# Side chain by side chain: a minibinder for a Solitalea RCK protein

The target was an RCK N-terminal domain-containing protein from Solitalea, possibly a single domain of it.

Target sequence: MIVLIGGAEQPGIQIVDCLNKANFNDLVIVHDPKDESSAASLVGKRFSKKIRFKEINRFLLANHLHVQFIVVSAVNDEIQSEEIWNASAKLGIPIIVIAKGHTAFAEMITKEIKQPFYWSILRYTDENVGLVPKMVLHLMEHRKESAVHDLTNLAV

Starting binder: DFRIRIDEAKASGASDEEMVEFITDMIKDLRAKIRKSGSITEEDKDELDSLKILLVLYRNRANQ

Predicted structure:
């Protein structure tokens, strides 16, 4: 199963579509529904479960042996970012972070703490957001070394 | 196809920096072909995206 944090908003929705096309359907979508627009964003998508942001740590602790990847598209605050990163490291779950500009996750890789055994930080802009889902799928299938992948410099 | 050309460049011993230059040129050539045709097909978009992914990966390798 794949846990997609922020999966009911962009670019998380595009990641769901890309994963469904590749026959990944056991997705746990993390979102806090506020209105009809967030519920409508998941219509026609294939996933196994929706959970609230407050449930992430309990869910990961209970299900970590079945979680293949954590994909982070959005978080509520920096404290939540640290909690997710530390859970990834503690529970041995690989993590891919999707960030537009600055992210608290980039600060975590410089700290003297237990790091996830595999992590990627994918930095994007509005011009290249369409590449993000395919890059996520590639990293899930062909992971090698933990790295920051910067899409901001694609001038071509 | 572009995958064969990339595999051949790797097999001939191209450095990561040479691969960045090679993939950059392939992207430019593909964009020029698309401009001449006046439209972008789904296959063209997928090929362009694949080349961009490879470019990101080789840039990362070249900087390490």
């Amino acid at each position: 199963m794949i846990v997609l944090i922020g999966g009911a908003e962009q670019p998380g929705i595009q990641i769901v579509d890309c994963l469904n096309k590749a026959n990944f359907n056991d997705l746990v979508i993390v979102h806090d529904p506020k209105d009809e627009s967030s519920a409508a964003s998941l219509v026609g998508k294939r996933f196994s479960k929706k959970i609230r942001f407050k449930e992430i740590n309990r869910f990961l602790l209970a299900n970590h042996l079945h979680v293949q990847f954590i994909v982070v598209s959005a978080v509520n605050d920096e404290i939540q970012s640290e909690e997710i990163w530390n859970a990834s490291a503690k529970l041995g779950i690989p993590i891919i972070v999707i960030a537009k500009g600055h992210t608290a996750f980039a600060e975590m890789i410089t700290k003297e703490i237990k790091q996830p055994f595999y992590w990627s930080i994918l930095r994007y802009t509005d011009e290249n957001v369409g590449l993000v889902p395919k890059m996520v799928l590639h990293l899930m299938e062909h992971r090698k070394e933990s790295a920051v992948h910067d899409l901001t410099n694609l001038a071509v | 196809d572009f995958r064969i050309r990339i595999d051949e460049a790797k097999a001939s011993g191209a450095s990561d920096e040479e691969m960045v230059e090679f993939i950059t040129d392939m992207i430019k050539d593909l964009r020029a072909k698309i401009r001449k045709s006046g439209s972008i097909t789904e296959e063209d978009k997928d090929e362009l995206d694949s080349l961009k992914i490879l470019l990101v990966l080789y840039r990362n390798r070249a900087n390490q």

All structures and binding outcomes here are model predictions, and experiments might show otherwise.

## Binder helix 3 and the target's Lys134 helix

The bottom line on p.Glu42Asp/p.Asp49Ser/p.Leu55Trp was essentially unchanged predicted binding, so the starting design remained the incumbent, the best so far. On binder helix 3, Ser49 still touched target Lys134 but gave up aspartate's salt bridge. Trp55 reached beyond target Leu154 to Ala155 and Val156, which may have offset that loss.

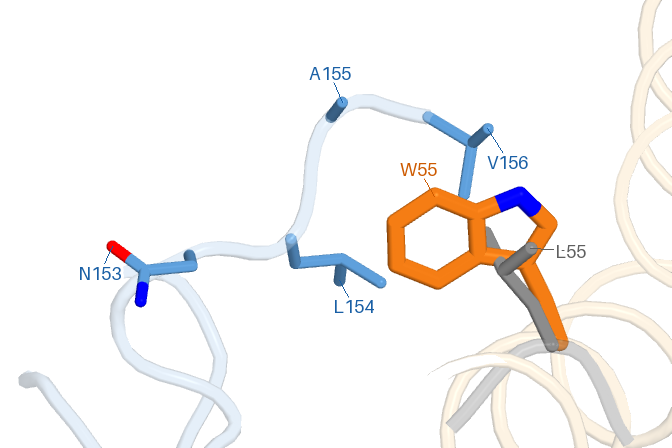
Replacement p.Leu55Trp near target Leu154 to Val156, with the old side chain gray, the new one orange and target residues blue. These views use one predicted model apiece and draw its polar contacts as dashes; some don't hold up in repeat predictions, and the text doesn't count them.

Predicted binding after p.Asp49Trp/p.Val56Ile/p.Leu57Ile was far worse than the incumbent's. The original helix 3 residues had met target Leu131, Lys134, Met135, His138, Leu151 and Leu154, but this candidate could not be placed reliably. Trading a salt-bridging aspartate for bulky tryptophan was one plausible cause.

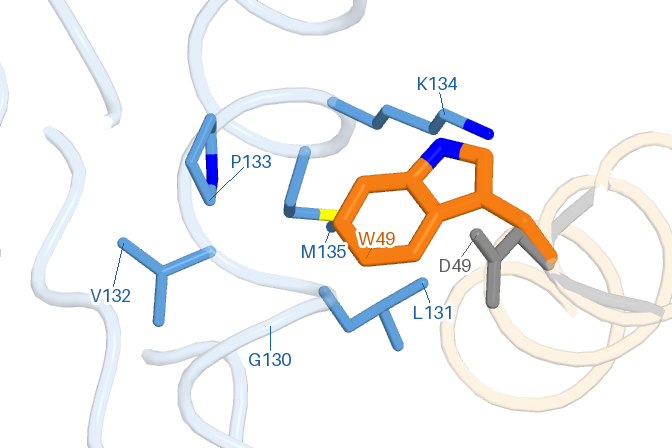
Replacement p.Asp49Trp, overlaid on the incumbent's pose, near target Leu131 and Lys134.

Candidate p.Ile53Trp/p.Leu55Met/p.Leu57Val was predicted to be strongly affinity-lowering. Binder Ile53 had nestled among target Leu131, Lys134, Met135 and His138, with binder Leu57 alongside. Tryptophan may have been too large for that spot, though no dependable structure emerged to confirm it.

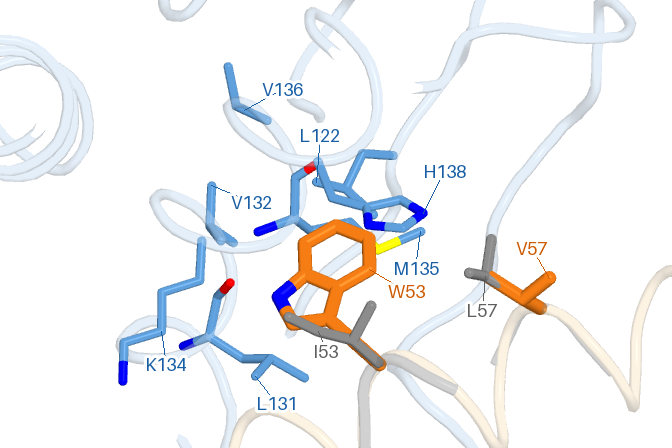
Replacements p.Ile53Trp/p.Leu57Val, overlaid on the incumbent's pose, near target Met135 and His138.

## The target's C-terminal strand and tail

For p.Arg31Leu/p.Lys52Glu/p.Arg59Tyr, the computed binding verdict was unfavorable. Binder Arg31, on helix 2, and Arg59, on helix 3, had hydrogen-bonded to the target backbone at Val156 and Asn153, respectively, while Lys52 lay against target Leu131. The new arrangement was uncertain, but removing both arginines may have loosened the hold on the tail.

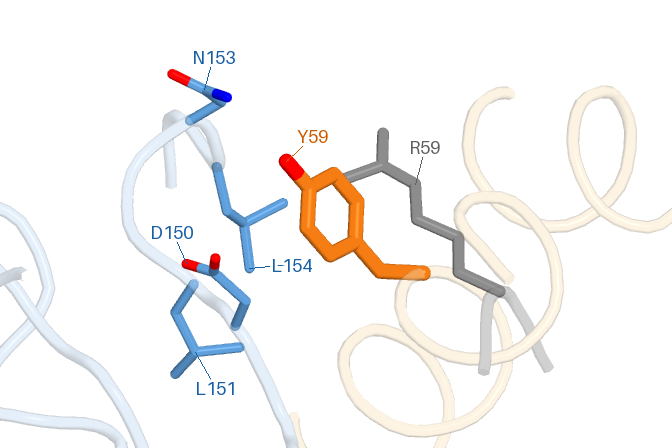
Replacement p.Arg59Tyr beside target Asp150, Leu151, Asn153 and Leu154.

With p.Arg31Glu/p.Lys52Arg/p.Asn60Met, the complex was predicted to form about as readily as the incumbent's. Binder Glu31 let go of target Val156, while position 52 turned from target Leu131 toward Leu154 and Val156. Met60 settled against the target strand at Ala147 and His149. Gains and losses apparently balanced, and the incumbent stayed.

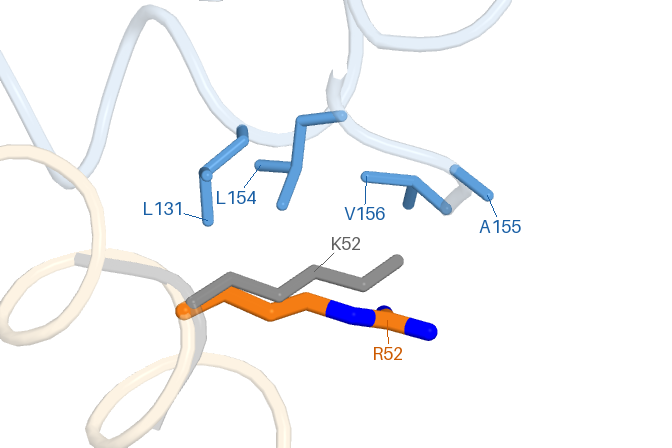
Replacement p.Lys52Arg with target Leu131, Leu154 and Val156.

For p.Thr24Lys/p.Lys28Arg/p.Leu54Tyr, predicted affinity rose, making this candidate the incumbent. On helix 2, Lys24 kept threonine's contact with target Val156 and Arg28 added one, although Arg31 stopped packing there. Long, positive side chains could suit a hydrophobic residue at a negatively charged chain end. Binder Arg59 gained hydrogen bonds to the target backbone at Asp150 and Thr152, while Tyr54, like the leucine before it, made no lasting contact.

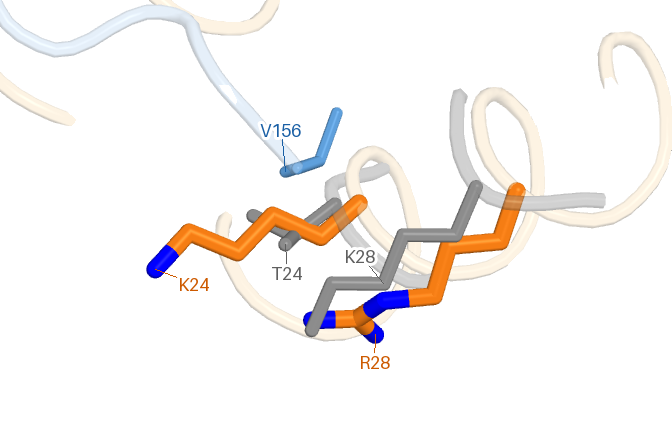
Replacements p.Thr24Lys/p.Lys28Arg beside target Val156.

The bottom line on p.Lys10Glu/p.Lys52His/p.Asn60Ala was greatly improved predicted binding, and all three replacements joined the incumbent. Binder position 52 moved from target Leu131 to Leu154, position 60 still only grazed the strand, and position 10, on helix 1, stayed out of the interface. Elsewhere, binder Tyr54 met target His138, Val56 met target Asp150, and Gln64 hydrogen-bonded to the backbone of target Ser146, though some packing against Leu131 and Leu154 disappeared. The small alanine may have let helix 3 seat better, but its effect was not isolated.

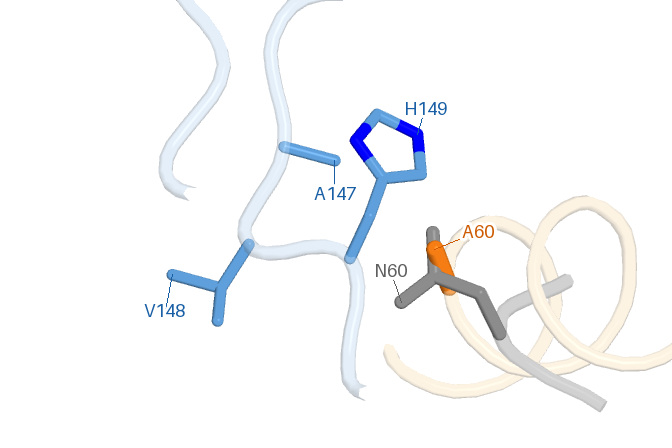
Replacement p.Asn60Ala opposite target Ala147, Val148 and His149.

Modelled binding after p.Lys24Leu/p.Ile27Leu/p.Val56Lys was far weaker than the new incumbent's. Binder Lys24 and Ile27 had flanked target Val156, and Val56 had rested on target His149, Asp150 and Leu151. No trustworthy pose emerged, perhaps because a long, charged lysine fitted poorly into valine's space.

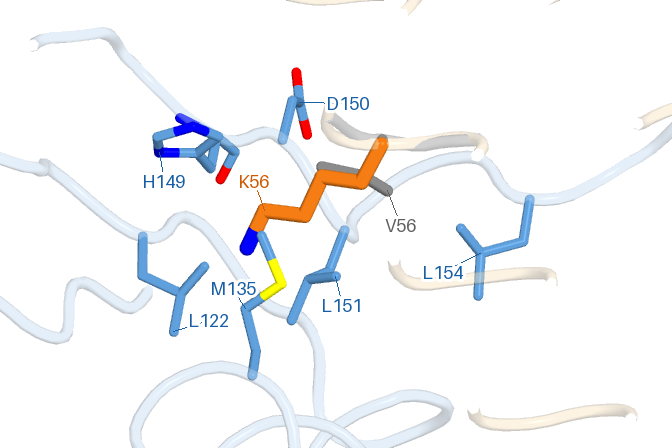
Replacement p.Val56Lys, overlaid on the incumbent's pose, near target His149 to Leu151.

## Around target Met135 and His138

Candidate p.Lys24Met/p.Arg31Tyr/p.Ile53Met was computed to lower affinity sharply. Binder Arg31 had only brushed the tail, whereas Lys24 had packed against target Val156 and Ile53 against target Lys134, Met135 and His138. That made the methionines natural suspects, but the complex was too uncertain to tell.

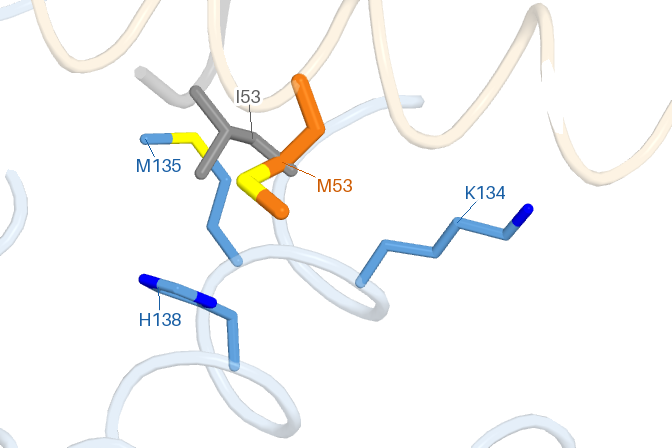
Replacement p.Ile53Met with target Lys134, Met135 and His138.

On p.Arg31Gln/p.Asp46Phe/p.Leu57Phe, the predicted binding verdict was neutral, and the incumbent stood. Binder Phe46 forfeited a salt bridge to target Lys134, and position 31 stayed peripheral. Phe57 retained target Met135 and His138 while reaching Leu139 and His142, so broader packing may have paid for the missing charge pair.

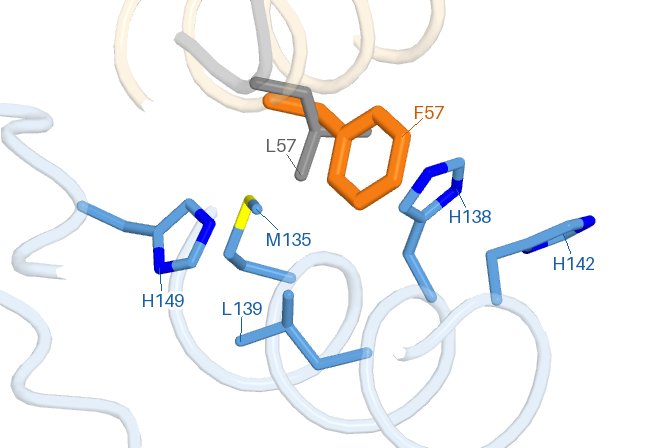
Replacement p.Leu57Phe among target Met135, His138, Leu139 and His142.

With p.Ile53Phe/p.Leu57His/p.Arg59Tyr, the complex was expected to form much less readily. The binder adopted a different pose, with Phe53 against target Cys18, Lys134 and Leu137, and His57 scarcely reaching target His138. Tyr59 bonded to the target backbone at Asp150 instead of Asn153. Positions 53 and 57 both left target Met135, suggesting that their hydrophobic fit had helped set the orientation.

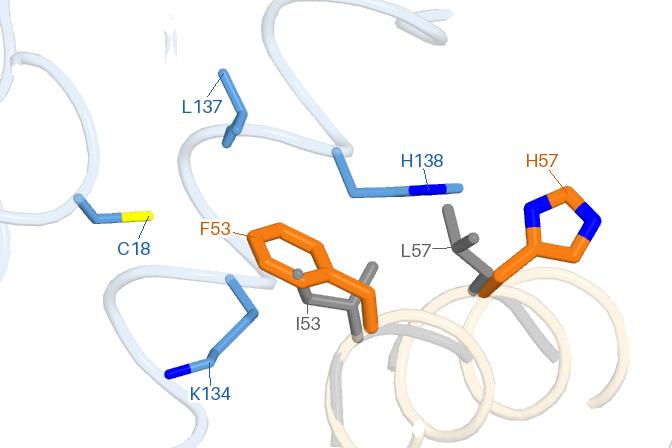
Replacements p.Ile53Phe/p.Leu57His near target Cys18, Lys134, Leu137 and His138, with the old binder overlaid on the new pose.

## The rim of the interface

For p.Lys24Leu/p.Tyr54Phe/p.Arg61Glu, predicted affinity fell steeply. Binder Glu61 removed a positive charge from beside target Lys144 but hardly touched that residue. Meanwhile, Phe54 lost tyrosine's contact with target His138, and binder positions 24, 27 and 28 all released target Val156. Binder Arg31 took hold of that valine again, evidently without making up the difference.

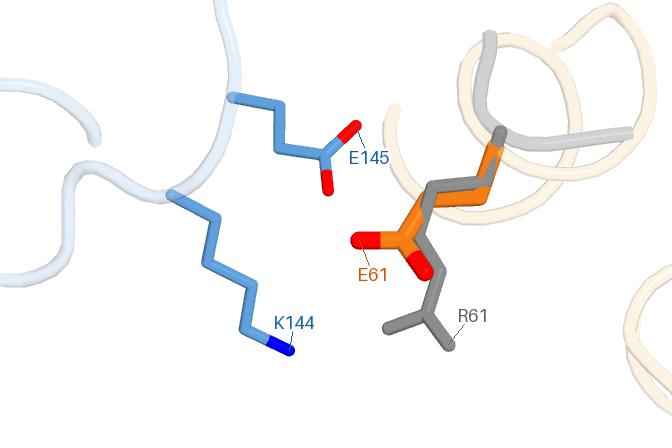
Replacement p.Arg61Glu near target Lys144 and Glu145.

The bottom line on p.Asp49Glu/p.Tyr54Leu/p.Ala60Val was much poorer predicted binding. Without a reliable pose, all three helix 3 replacements remained suspect. Glutamate lengthened the side chain paired with target Lys134, leucine removed the ring beside target His138, and valine added bulk facing the target strand.

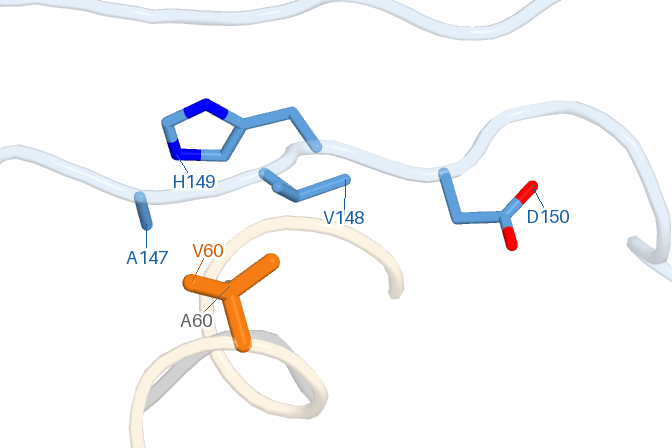
Replacement p.Ala60Val, overlaid on the incumbent's pose, opposite target Ala147 to Asp150.

Computed binding after p.His52Gln/p.Leu57Ile/p.Asn63Ser was on par with that of the incumbent, which was retained. Binder Gln52 kept target Leu154 and added Leu131, Ile57 preserved the packing against target Met135 and His138, and position 63 remained uninvolved. This tolerance hinted that Ile57 had not been the main problem when combined with Trp49 and Ile56.

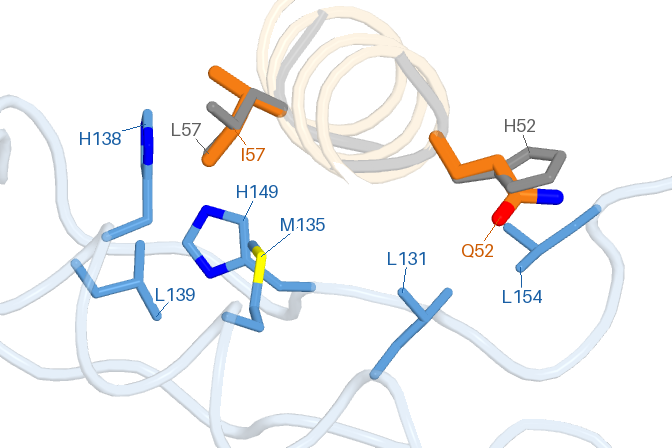
Replacements p.His52Gln/p.Leu57Ile with target Leu131, Met135, His138 and Leu154.

Candidate p.Arg28Asn/p.Arg31Met/p.Asp49Phe was modelled as strongly affinity-lowering. It removed two helix 2 arginines near target Val156, along with an aspartate paired with target Lys134. Losing charged partners in both regions could explain the drop, although the new contacts could not be established.

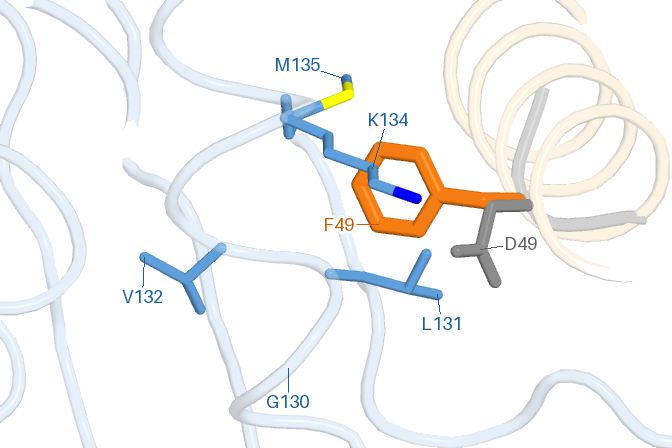
Replacement p.Asp49Phe, overlaid on the incumbent's pose, near target Leu131 and Lys134.

For p.Asp16Ala/p.Arg31Gln/p.Asp46Glu, the predicted verdict on binding was neutral, leaving the incumbent in place. Binder Glu46 kept the negative charge and the salt bridge to target Lys134, while positions 16 and 31 had little or no contact to lose. Binder Tyr54 slipped off target His138, so that contact alone seemed dispensable.

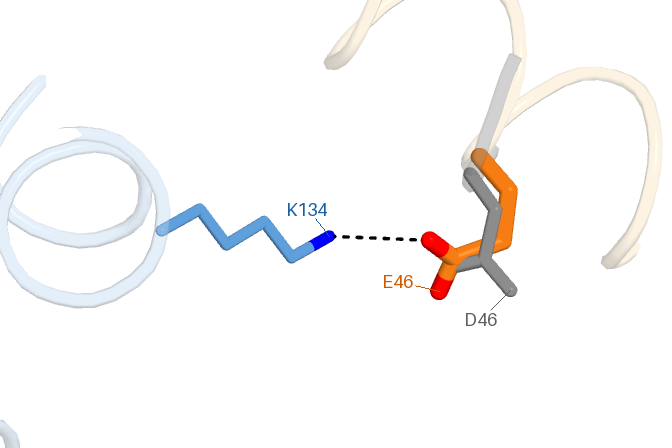
Replacement p.Asp46Glu beside target Lys134.

## Between the central contacts and the tail

With p.Ile53Met/p.Val56Ala/p.Gln64Glu, the modelled complex formed far less readily. Binder Met53 kept isoleucine's partners, but Ala56 only skimmed the target and Glu64 lost the hydrogen bond to target Ser146. The pose shifted, and helix 2 released target Val156, despite gains that included a salt bridge from binder Glu10 to target Lys144. Alanine may have left valine's space underfilled.

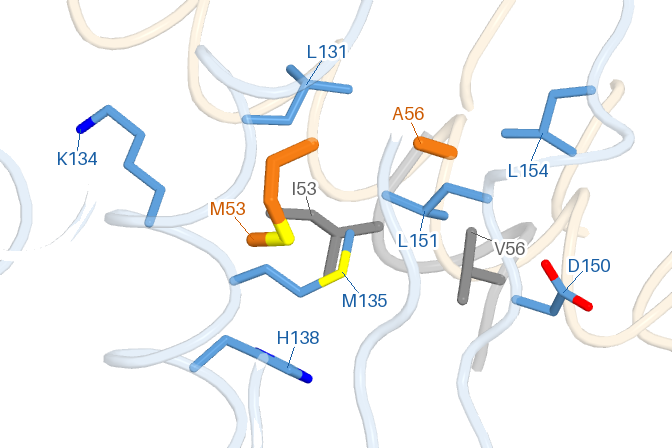
Replacements p.Ile53Met/p.Val56Ala near target Met135, His138 and Leu151.

For p.Lys24Ile/p.Arg28Ile/p.Ala60Tyr, expected affinity dropped far below the incumbent's. Binder Ile24 still touched target Val156, but Ile28 did not. Tyr60 gained packing against target Glu145, Ala147 and His149, while binder Val56 lost target Asp150 and Gln64 lost its bond to target Ser146. The ring may have made its contacts at its neighbors' expense.

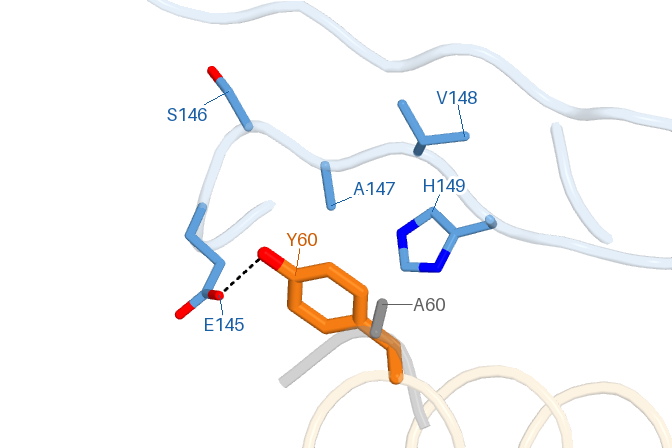
Replacement p.Ala60Tyr alongside target Glu145 to His149.

The bottom line on p.Lys24Asn/p.Asp49Asn/p.Tyr54Leu was far poorer computed binding. Uncharged Asn49 kept target Leu131 but lost Lys134, Leu54 no longer reached target His138, and binder positions 24, 27 and 28 came off target Val156. Since an earlier candidate had tolerated losing the Asp49 salt bridge, the combined losses offered the likelier explanation.

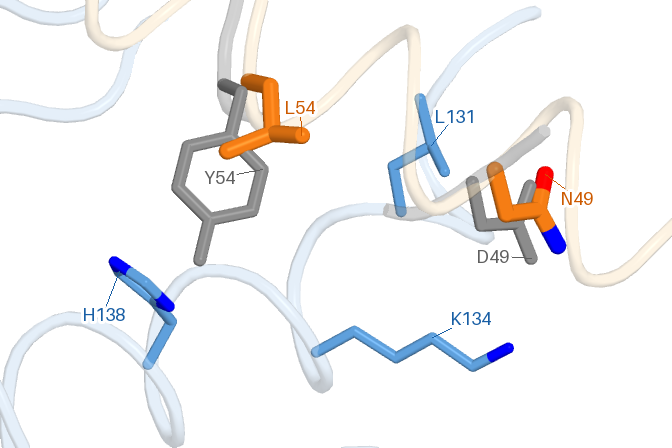
Replacements p.Asp49Asn/p.Tyr54Leu with target Leu131, Lys134 and His138.

## The whole interface

The best design carried p.Lys10Glu/p.Thr24Lys/p.Lys28Arg/p.Lys52His/p.Leu54Tyr/p.Asn60Ala. It was predicted to bind far better than the starting design, with a confidently modelled interface.

Final binder: DFRIRIDEAEASGASDEEMVEFIKDMIRDLRAKIRKSGSITEEDKDELDSLHIYLVLYRARANQ

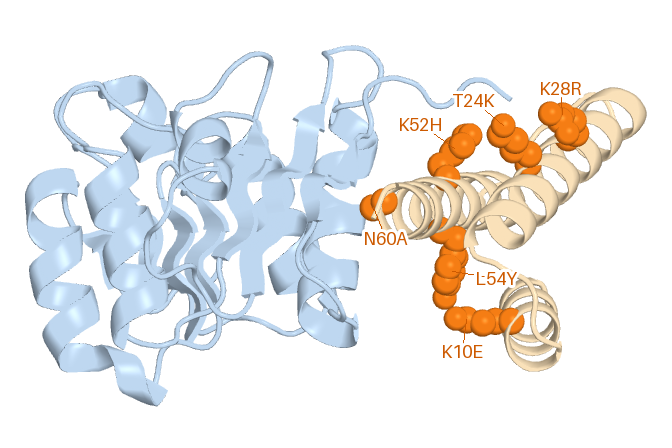
The final complex, with the target pale blue, the binder pale orange and side chains that differ from the start as orange spheres.

Because replacements always came in groups, preferences at single positions were inferences. At the center, the predictions favored compact hydrophobic side chains: binder Ile53 against target Lys134, Met135 and His138, and Val56 against target His149 to Leu151. Binder position 57 was more accommodating, accepting leucine, isoleucine or phenylalanine.

Around that center, they favored binder Lys24, Ile27 and Arg28 at target Val156, Tyr54 beside target His138, and Arg59 and Gln64 hydrogen-bonding to the target backbone. Acidic residues at binder positions 46 and 49 suited target Lys134, though either salt bridge could be lost when packing grew elsewhere. Alanine suited binder position 60, while 31 and 52 allowed several polar side chains.

The changes to avoid, judging by candidates with much weaker predicted binding, were aromatic rings at binder position 49, replacing Ile53 or Val56, enlarging Ala60, giving up Tyr54, and stripping the long, positive side chains from positions 24 and 28.